# Nanobody mutations against ribosomal protein uS8

The target is the bacterial small ribosomal subunit protein uS8.

Target sequence: MYLTDPIADMLTRVRNANAVMHEKADVPHSNAKERIAEILKEEGYISNFKVITDGNKKNIRVYLRYSGKERIIKGIKRISKPGRRVYSSVEEMPRVLSGLGIAIVSTSKGIVTDKVARRENVGGEVLAFVW

Starting nanobody, numbered sequentially rather than by an antibody scheme: QVQLVESGGGLVQAGGSLRLSCAASGFISSILSMGWYRQAPGKQRELVAAITFKDTTKYADFVKGRFTISRGNAKNTVYLQMNSLSVEDTAVYYCATIALTRPSNRAKEYWGQGTQVTVSS

Every structure and binding outcome here is a prediction, with no experimental measurement behind it.

## Trial 1: Threonine in place of Lys108

Problem: The binder's Lys108, in the CDR3 loop, forms a salt bridge with target Glu92. What's the likely effect of threonine here?

Solution: Likely a loss in binding. No reliable pose emerges, but a short, neutral threonine cannot make that salt bridge, which may explain the loss. The starting design remains the parent sequence, the best so far and the base for the next mutation.

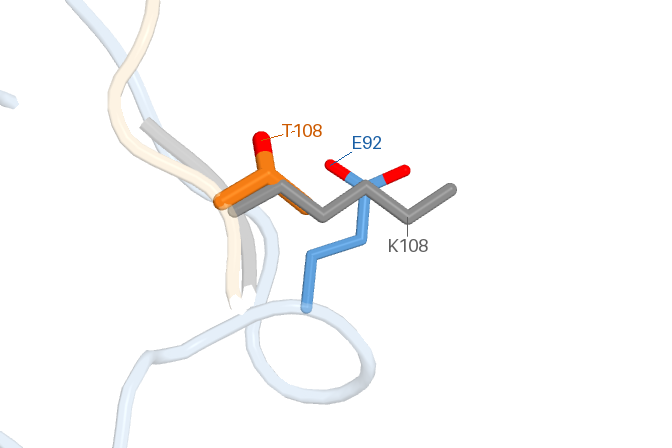
Threonine (orange) in place of Lys108 (gray), overlaid on the parent pose, with target Glu92 (blue). These views use one predicted model apiece and draw its polar contacts as dashes; the text goes by what most predictions agree on, which may be fewer bonds.

## Trial 2: Glycine in place of Ala107

Problem: The backbone of binder Ala107 hydrogen-bonds to target Tyr87 and Ser88. Is the glycine variant a stronger or weaker binder than the parent sequence?

Solution: Weaker, by prediction, and its placement is uncertain. Glycine has the same backbone bonding groups, but its flexibility may make them harder to hold in position.

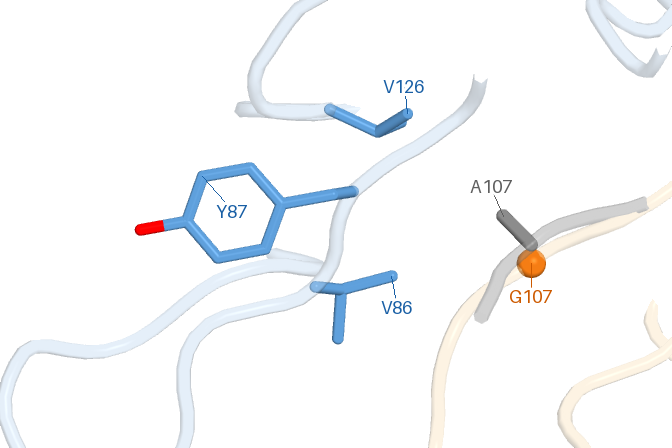
Glycine in place of Ala107, overlaid on the parent pose beside target Val86, Tyr87 and Val126.

## Trial 3: Serine in place of Thr56, histidine in place of Ala107

Problem: Binder Thr56, in CDR2, touches target Lys74 and Trp131 and hydrogen-bonds to the latter, while binder Ala107 bonds to target Tyr87 and Ser88. Does this pair of mutations raise, lower or preserve binding?

Solution: It lowers predicted binding and leaves no dependable pose. Serine gives up a methyl group and histidine adds a polar ring, but neither can be blamed individually.

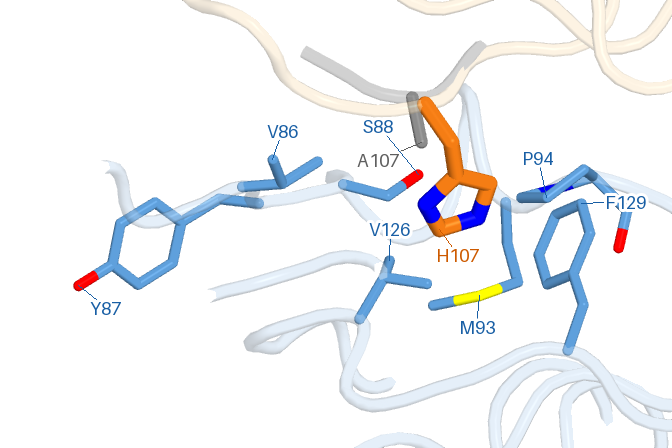
Histidine in place of Ala107, overlaid on the parent pose near target Tyr87, Ser88, Pro94 and Val126.

## Trial 4: Tryptophan in place of Thr52, tyrosine in place of Leu100

Problem: Binder Thr52, in CDR2, rests against target Leu100 and Trp131. The binder's own Leu100, in CDR3, grazes target Ile79 and Val86. Do two aromatic replacements leave the target bound more firmly?

Solution: No, less firmly, the prediction says. Either ring might crowd the interface, though there is no trustworthy pose to check.

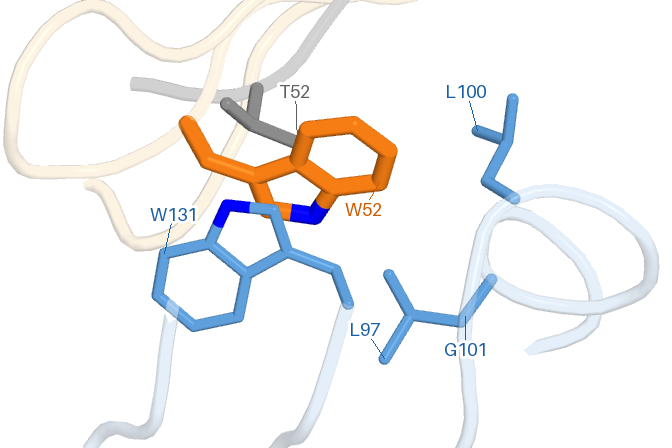
Tryptophan in place of Thr52, with target Leu97, Leu100 and Trp131.

## Trial 5: Arginine in place of Glu109

Problem: Binder Glu109, in CDR3, lies against target Arg95. With arginine here, would you call the result a stronger or weaker binder?

Solution: Weaker, as computed. The new contacts are uncertain, but reversing the charge beside a positive target residue plausibly turns attraction into repulsion.

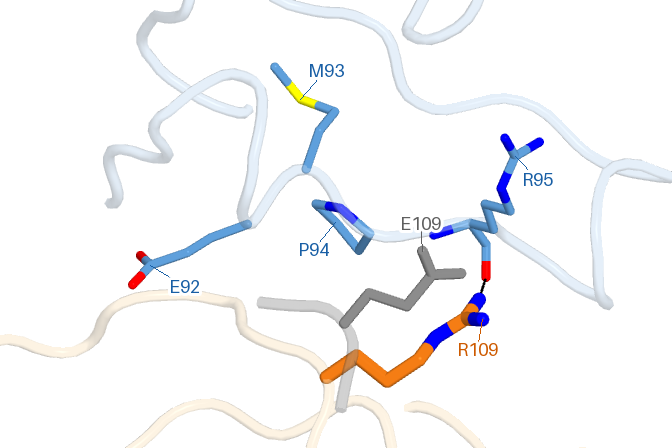
Arginine in place of Glu109, with target Glu92, Pro94 and Arg95.

## Trial 6: Lysine in place of Thr52, methionine in place of Thr56

Problem: Both binder threonines touch target Trp131, with Thr52 also meeting target Leu100 and Thr56 target Lys74. What's the likely effect of replacing both?

Solution: Likely a loss in binding, with no convincing pose. Lysine brings charge to a hydrophobic patch and methionine removes a hydroxyl, so either could be responsible. The parent sequence is still the starting design.

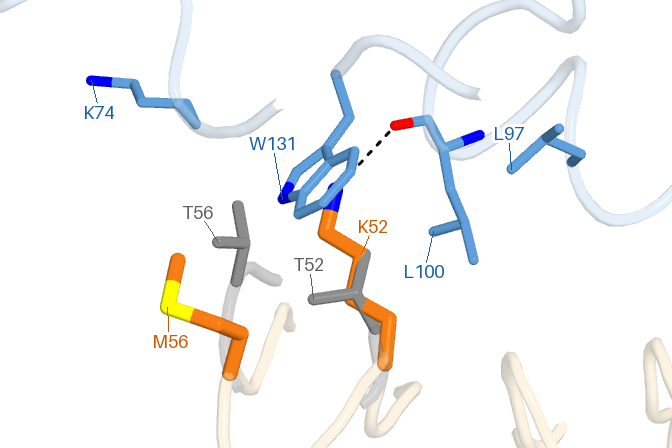
Lysine in place of Thr52 and methionine in place of Thr56, with target Lys74, Leu100 and Trp131.

## Trial 7: Alanine in place of Ile98

Problem: Binder Ile98, in CDR3, contacts target Pro94, Val96 and Phe129. Is the alanine variant stronger or weaker than the parent sequence?

Solution: Stronger, by prediction, so alanine is carried forward. It keeps only the Pro94 contact, but binder Tyr37 gains a hydrogen bond to target Ser98, and binder Leu100 settles against target Ile79. Binder Asn105 trades a bond to the target's Arg85 backbone for one to its Tyr87 backbone. Removing bulk may let the surrounding residues seat better.

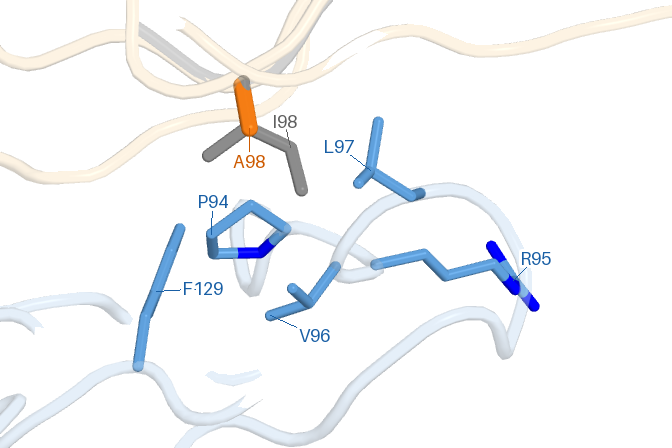
Alanine in place of Ile98, with target Pro94, Val96 and Phe129.

## Trial 8: Alanine in place of Ser33

Problem: Binder Ser33, in CDR1, touches target Leu97. Does alanine raise, lower or preserve binding?

Solution: It raises predicted binding greatly and joins the parent sequence. Ala33 meets target Val96, binder Leu32 exchanges target Phe129 for Leu97, and binder Ala50 and Thr52 gain contact with target Leu100. Binder Tyr37 loses its hydrogen bond to target Ser98, and binder Leu47 its contact there. This greasy patch probably suits a methyl group better than a hydroxyl, which is costly to bury without a partner.

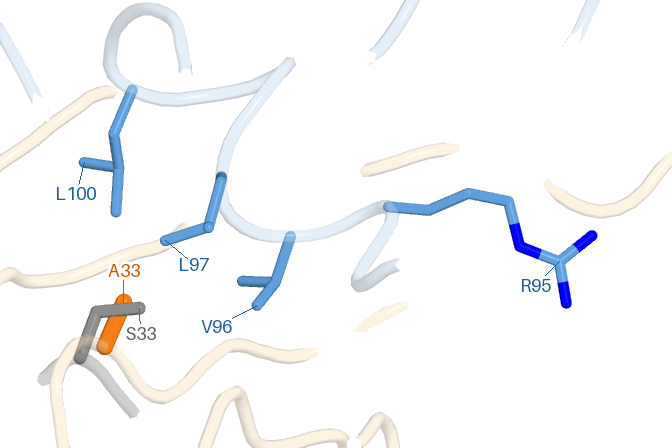
Alanine in place of Ser33, with target Val96, Leu97 and Leu100.

## Trial 9: Tryptophan in place of Phe53

Problem: Binder Phe53, in CDR2, sits against target Lys77 and Trp131. Does tryptophan leave the target bound more firmly?

Solution: No, far less firmly, as modelled. The binder adopts a different pose, in which Trp53 touches target Ile72, Lys74, Leu100 and Trp131 and hydrogen-bonds to the Ile72 backbone. The larger ring may not fit the original site, and more contacts at one residue need not make a better interface.

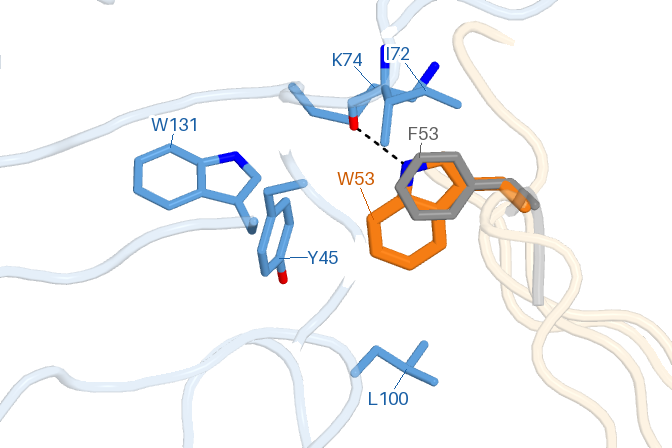
Tryptophan in place of Phe53, with the parent binder overlaid on the new pose near target Ile72, Lys74, Leu100 and Trp131.

## Trial 10: Leucine in place of Ala107

Problem: Binder Ala107 still holds target Tyr87 and Ser88 through its backbone. With leucine here, would you expect a stronger or weaker binder?

Solution: Stronger, in the prediction, and leucine is kept. Both hydrogen bonds survive, and the side chain reaches target Pro94 and Val126. Binder Tyr37 also bonds to the target's Val96 backbone, binder Arg106 meets target Tyr87, and binder Leu100 shifts from target Ile79 to Val86. Leucine seems to fill a hydrophobic space that glycine and alanine leave empty and that histidine may suit poorly.

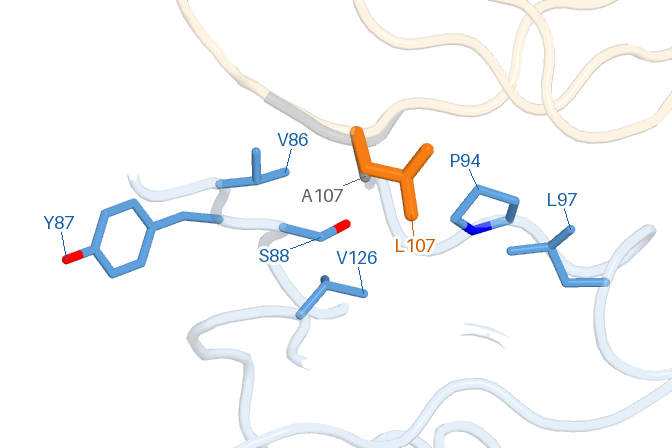
Leucine in place of Ala107, with target Tyr87, Ser88, Pro94 and Val126.

## Trial 11: Arginine in place of Lys108

Problem: Binder Lys108 lies against target Glu92 in a salt bridge. What's the likely effect of arginine?

Solution: Likely no real change in binding, so lysine stays. Arginine makes the same contact and salt bridge. Taken with the threonine result, this suggests that a long, positive side chain is what matters.

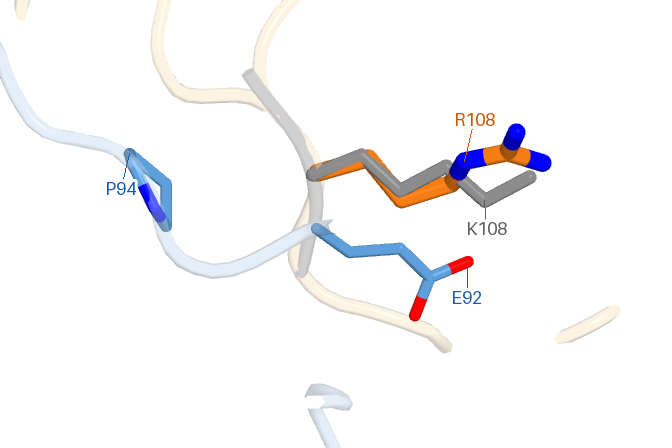
Arginine in place of Lys108, with target Glu92 and Pro94.

## Trial 12: Isoleucine in place of Thr52, tyrosine in place of Phe53

Problem: Binder Thr52 now touches target Leu100, Phe129 and Trp131, and binder Phe53 touches target Lys77 and Trp131. Is the double variant stronger or weaker?

Solution: Neither; it is predicted to be about on par, and the parent sequence stands. Both positions keep their partners. Elsewhere, gains such as a bond from binder Lys58 to the target's Gly99 backbone accompany losses such as the one between binder Glu109 and target Glu92. Similar shapes probably make these replacements tolerable.

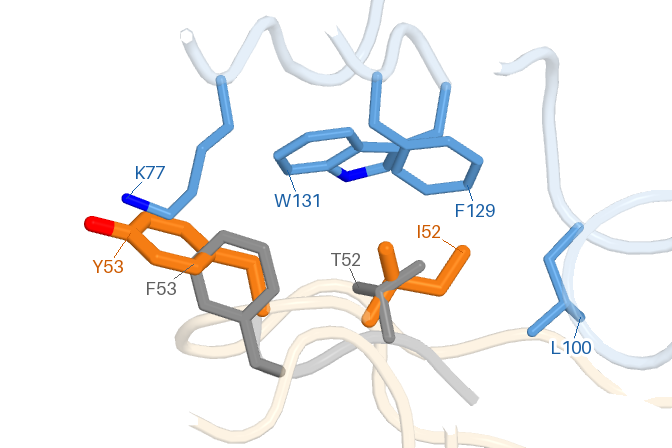
Isoleucine in place of Thr52 and tyrosine in place of Phe53, with target Lys77, Leu100, Phe129 and Trp131.

## Trial 13: Isoleucine in place of Thr57

Problem: Binder Thr57, in CDR2, only brushes target Leu100. Does isoleucine raise, lower or preserve binding?

Solution: It preserves predicted binding and is not adopted. Binder Ala33 picks up contact with target Val96, but Ile57 stays as marginal as threonine, probably too peripheral to matter.

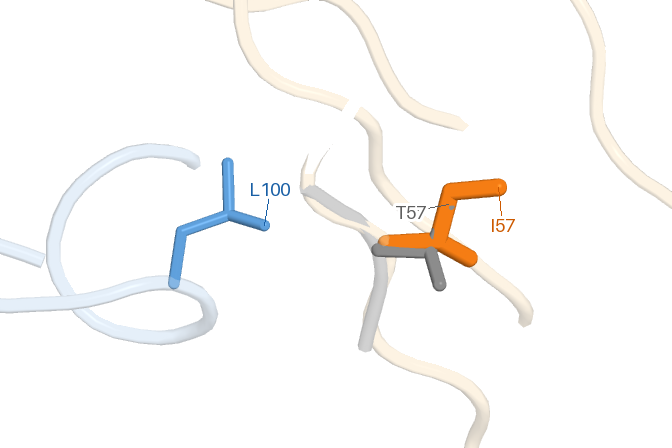
Isoleucine in place of Thr57, with target Leu100.

## Trial 14: Glutamate in place of Ser30, isoleucine in place of Leu100

Problem: Binder Ser30, in CDR1, has no consistent target partner, while binder Leu100 touches target Val86. Do these mutations leave the target bound more firmly?

Solution: Yes, more firmly, by prediction, and both enter the parent sequence. Glu30 forms a salt bridge with target Lys77, and Ile100 keeps the Val86 contact. Binder Ser29 gains a hydrogen bond to target Arg84, while binder Arg106 leaves target Tyr87. The new charge pair is a plausible cause, but neither mutation is tested alone.

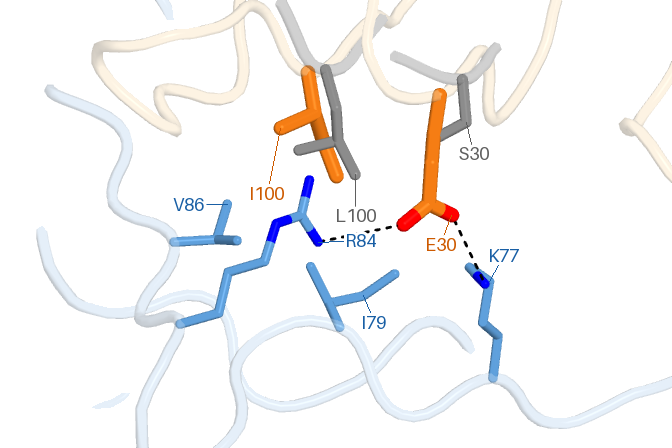
Glutamate in place of Ser30 and isoleucine in place of binder Leu100, with target Lys77, Arg84 and Val86.

## Trial 15: Serine in place of Thr97

Problem: Binder Thr97, in CDR3, makes only glancing contact with target Val96. With serine here, would you call the binder stronger or weaker?

Solution: Neither; computed binding is comparable, and threonine stays. Serine grazes Val96 too, so the missing methyl group apparently contributes little.

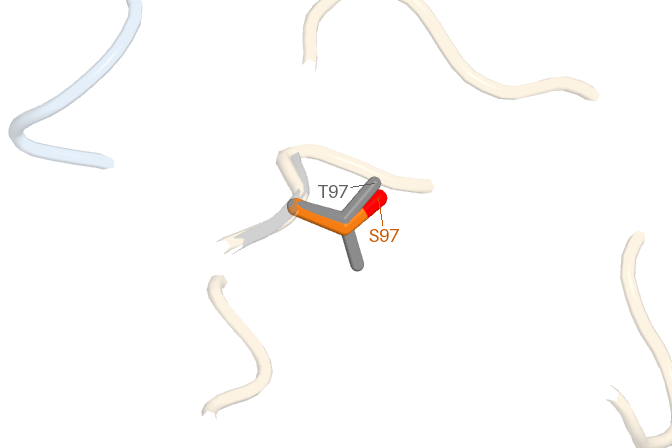
Serine in place of Thr97, with no target residue near enough to draw.

## Trial 16: Arginine in place of Lys108

Problem: In the parent sequence that now carries Glu30 and Ile100, Lys108 still pairs with target Glu92. What's the likely effect of arginine in this setting?

Solution: Likely no real change in binding, and lysine is retained. The salt bridge persists, again suggesting that either positive residue serves.

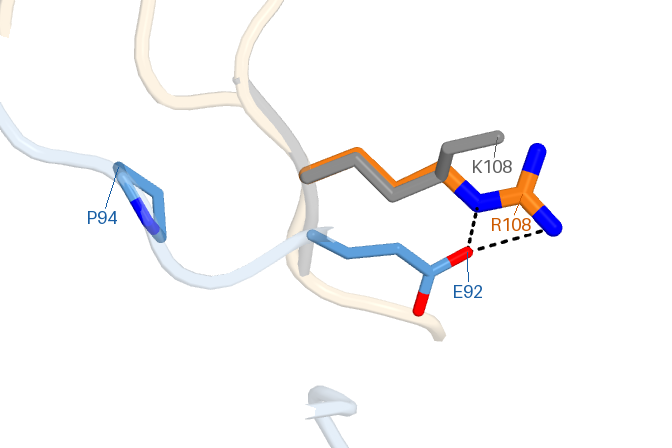
Arginine in place of Lys108, beside target Glu92 and Pro94.

## Trial 17: Tryptophan in place of Ala98

Problem: Binder Ala98 now rests against target Pro94 and Leu97. Is the tryptophan variant stronger or weaker than the parent sequence?

Solution: Weaker, as predicted, so alanine stays. Trp98 keeps both contacts and adds target Phe129. Despite some gains elsewhere, binder Leu32 loses target Leu97, and binder Lys108 loses its salt bridge to target Glu92. As with isoleucine, bulk here seems to compromise other contacts.

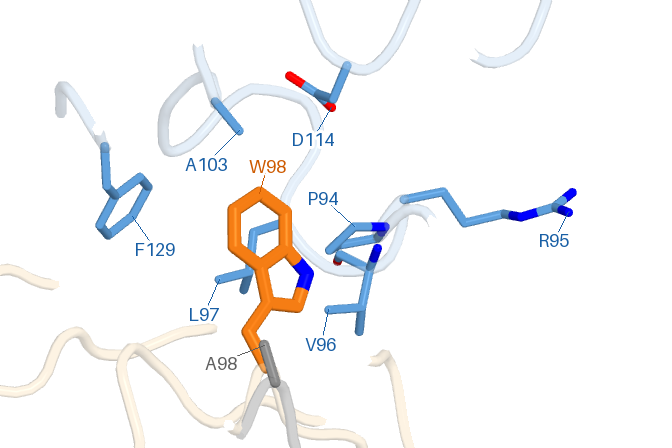
Tryptophan in place of Ala98, with target Pro94, Leu97 and Phe129.

## The final design and what uS8 wants

The best design comes from trial 14 and is predicted to bind far better than the start, with a confidently modelled interface. Its new residues are Glu30, Ala33, Ala98, Ile100 and Leu107.

Final sequence: QVQLVESGGGLVQAGGSLRLSCAASGFISEILAMGWYRQAPGKQRELVAAITFKDTTKYADFVKGRFTISRGNAKNTVYLQMNSLSVEDTAVYYCATAAITRPSNRLKEYWGQGTQVTVSS

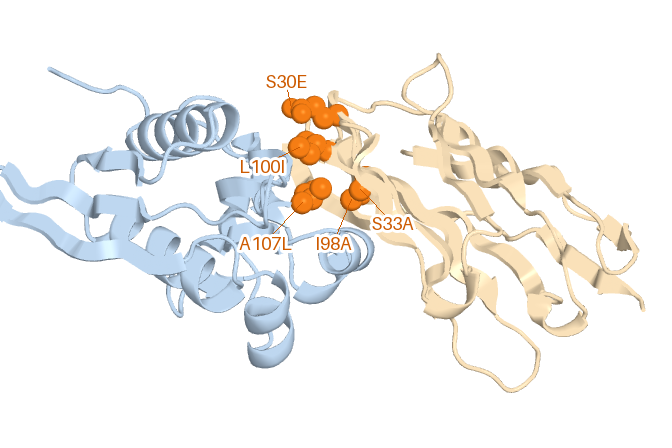
The final complex, with the target pale blue, the binder pale orange and the side chains that differ from the start as orange spheres.

The predictions favor a CDR3 whose backbone bonds to target Tyr87 through binder positions 105 and 107. Leucine at 107 adds packing against target Pro94 and Val126. Position 108 does best with lysine or arginine facing target Glu92, and 109 with glutamate beside target Arg95. Near the target's hydrophobic Pro94, Val96 and Leu97, the favored residue at binder positions 33 and 98 is small, nonpolar alanine.

Around target Trp131, the predictions support a compact, branched residue at binder position 52 and phenylalanine or tyrosine at 53, with Thr56 supplying a hydrogen bond. Binder Glu30 and Ile100, facing target Lys77 and Val86 respectively, are favored as a pair.

In the binder, the predictions argue against tryptophan at 53 above all, and against bulk at 98, serine at 33, glycine at 107, threonine at 108 and arginine at 109. Large or charged residues at 52 also look risky, though they are only tried alongside other mutations.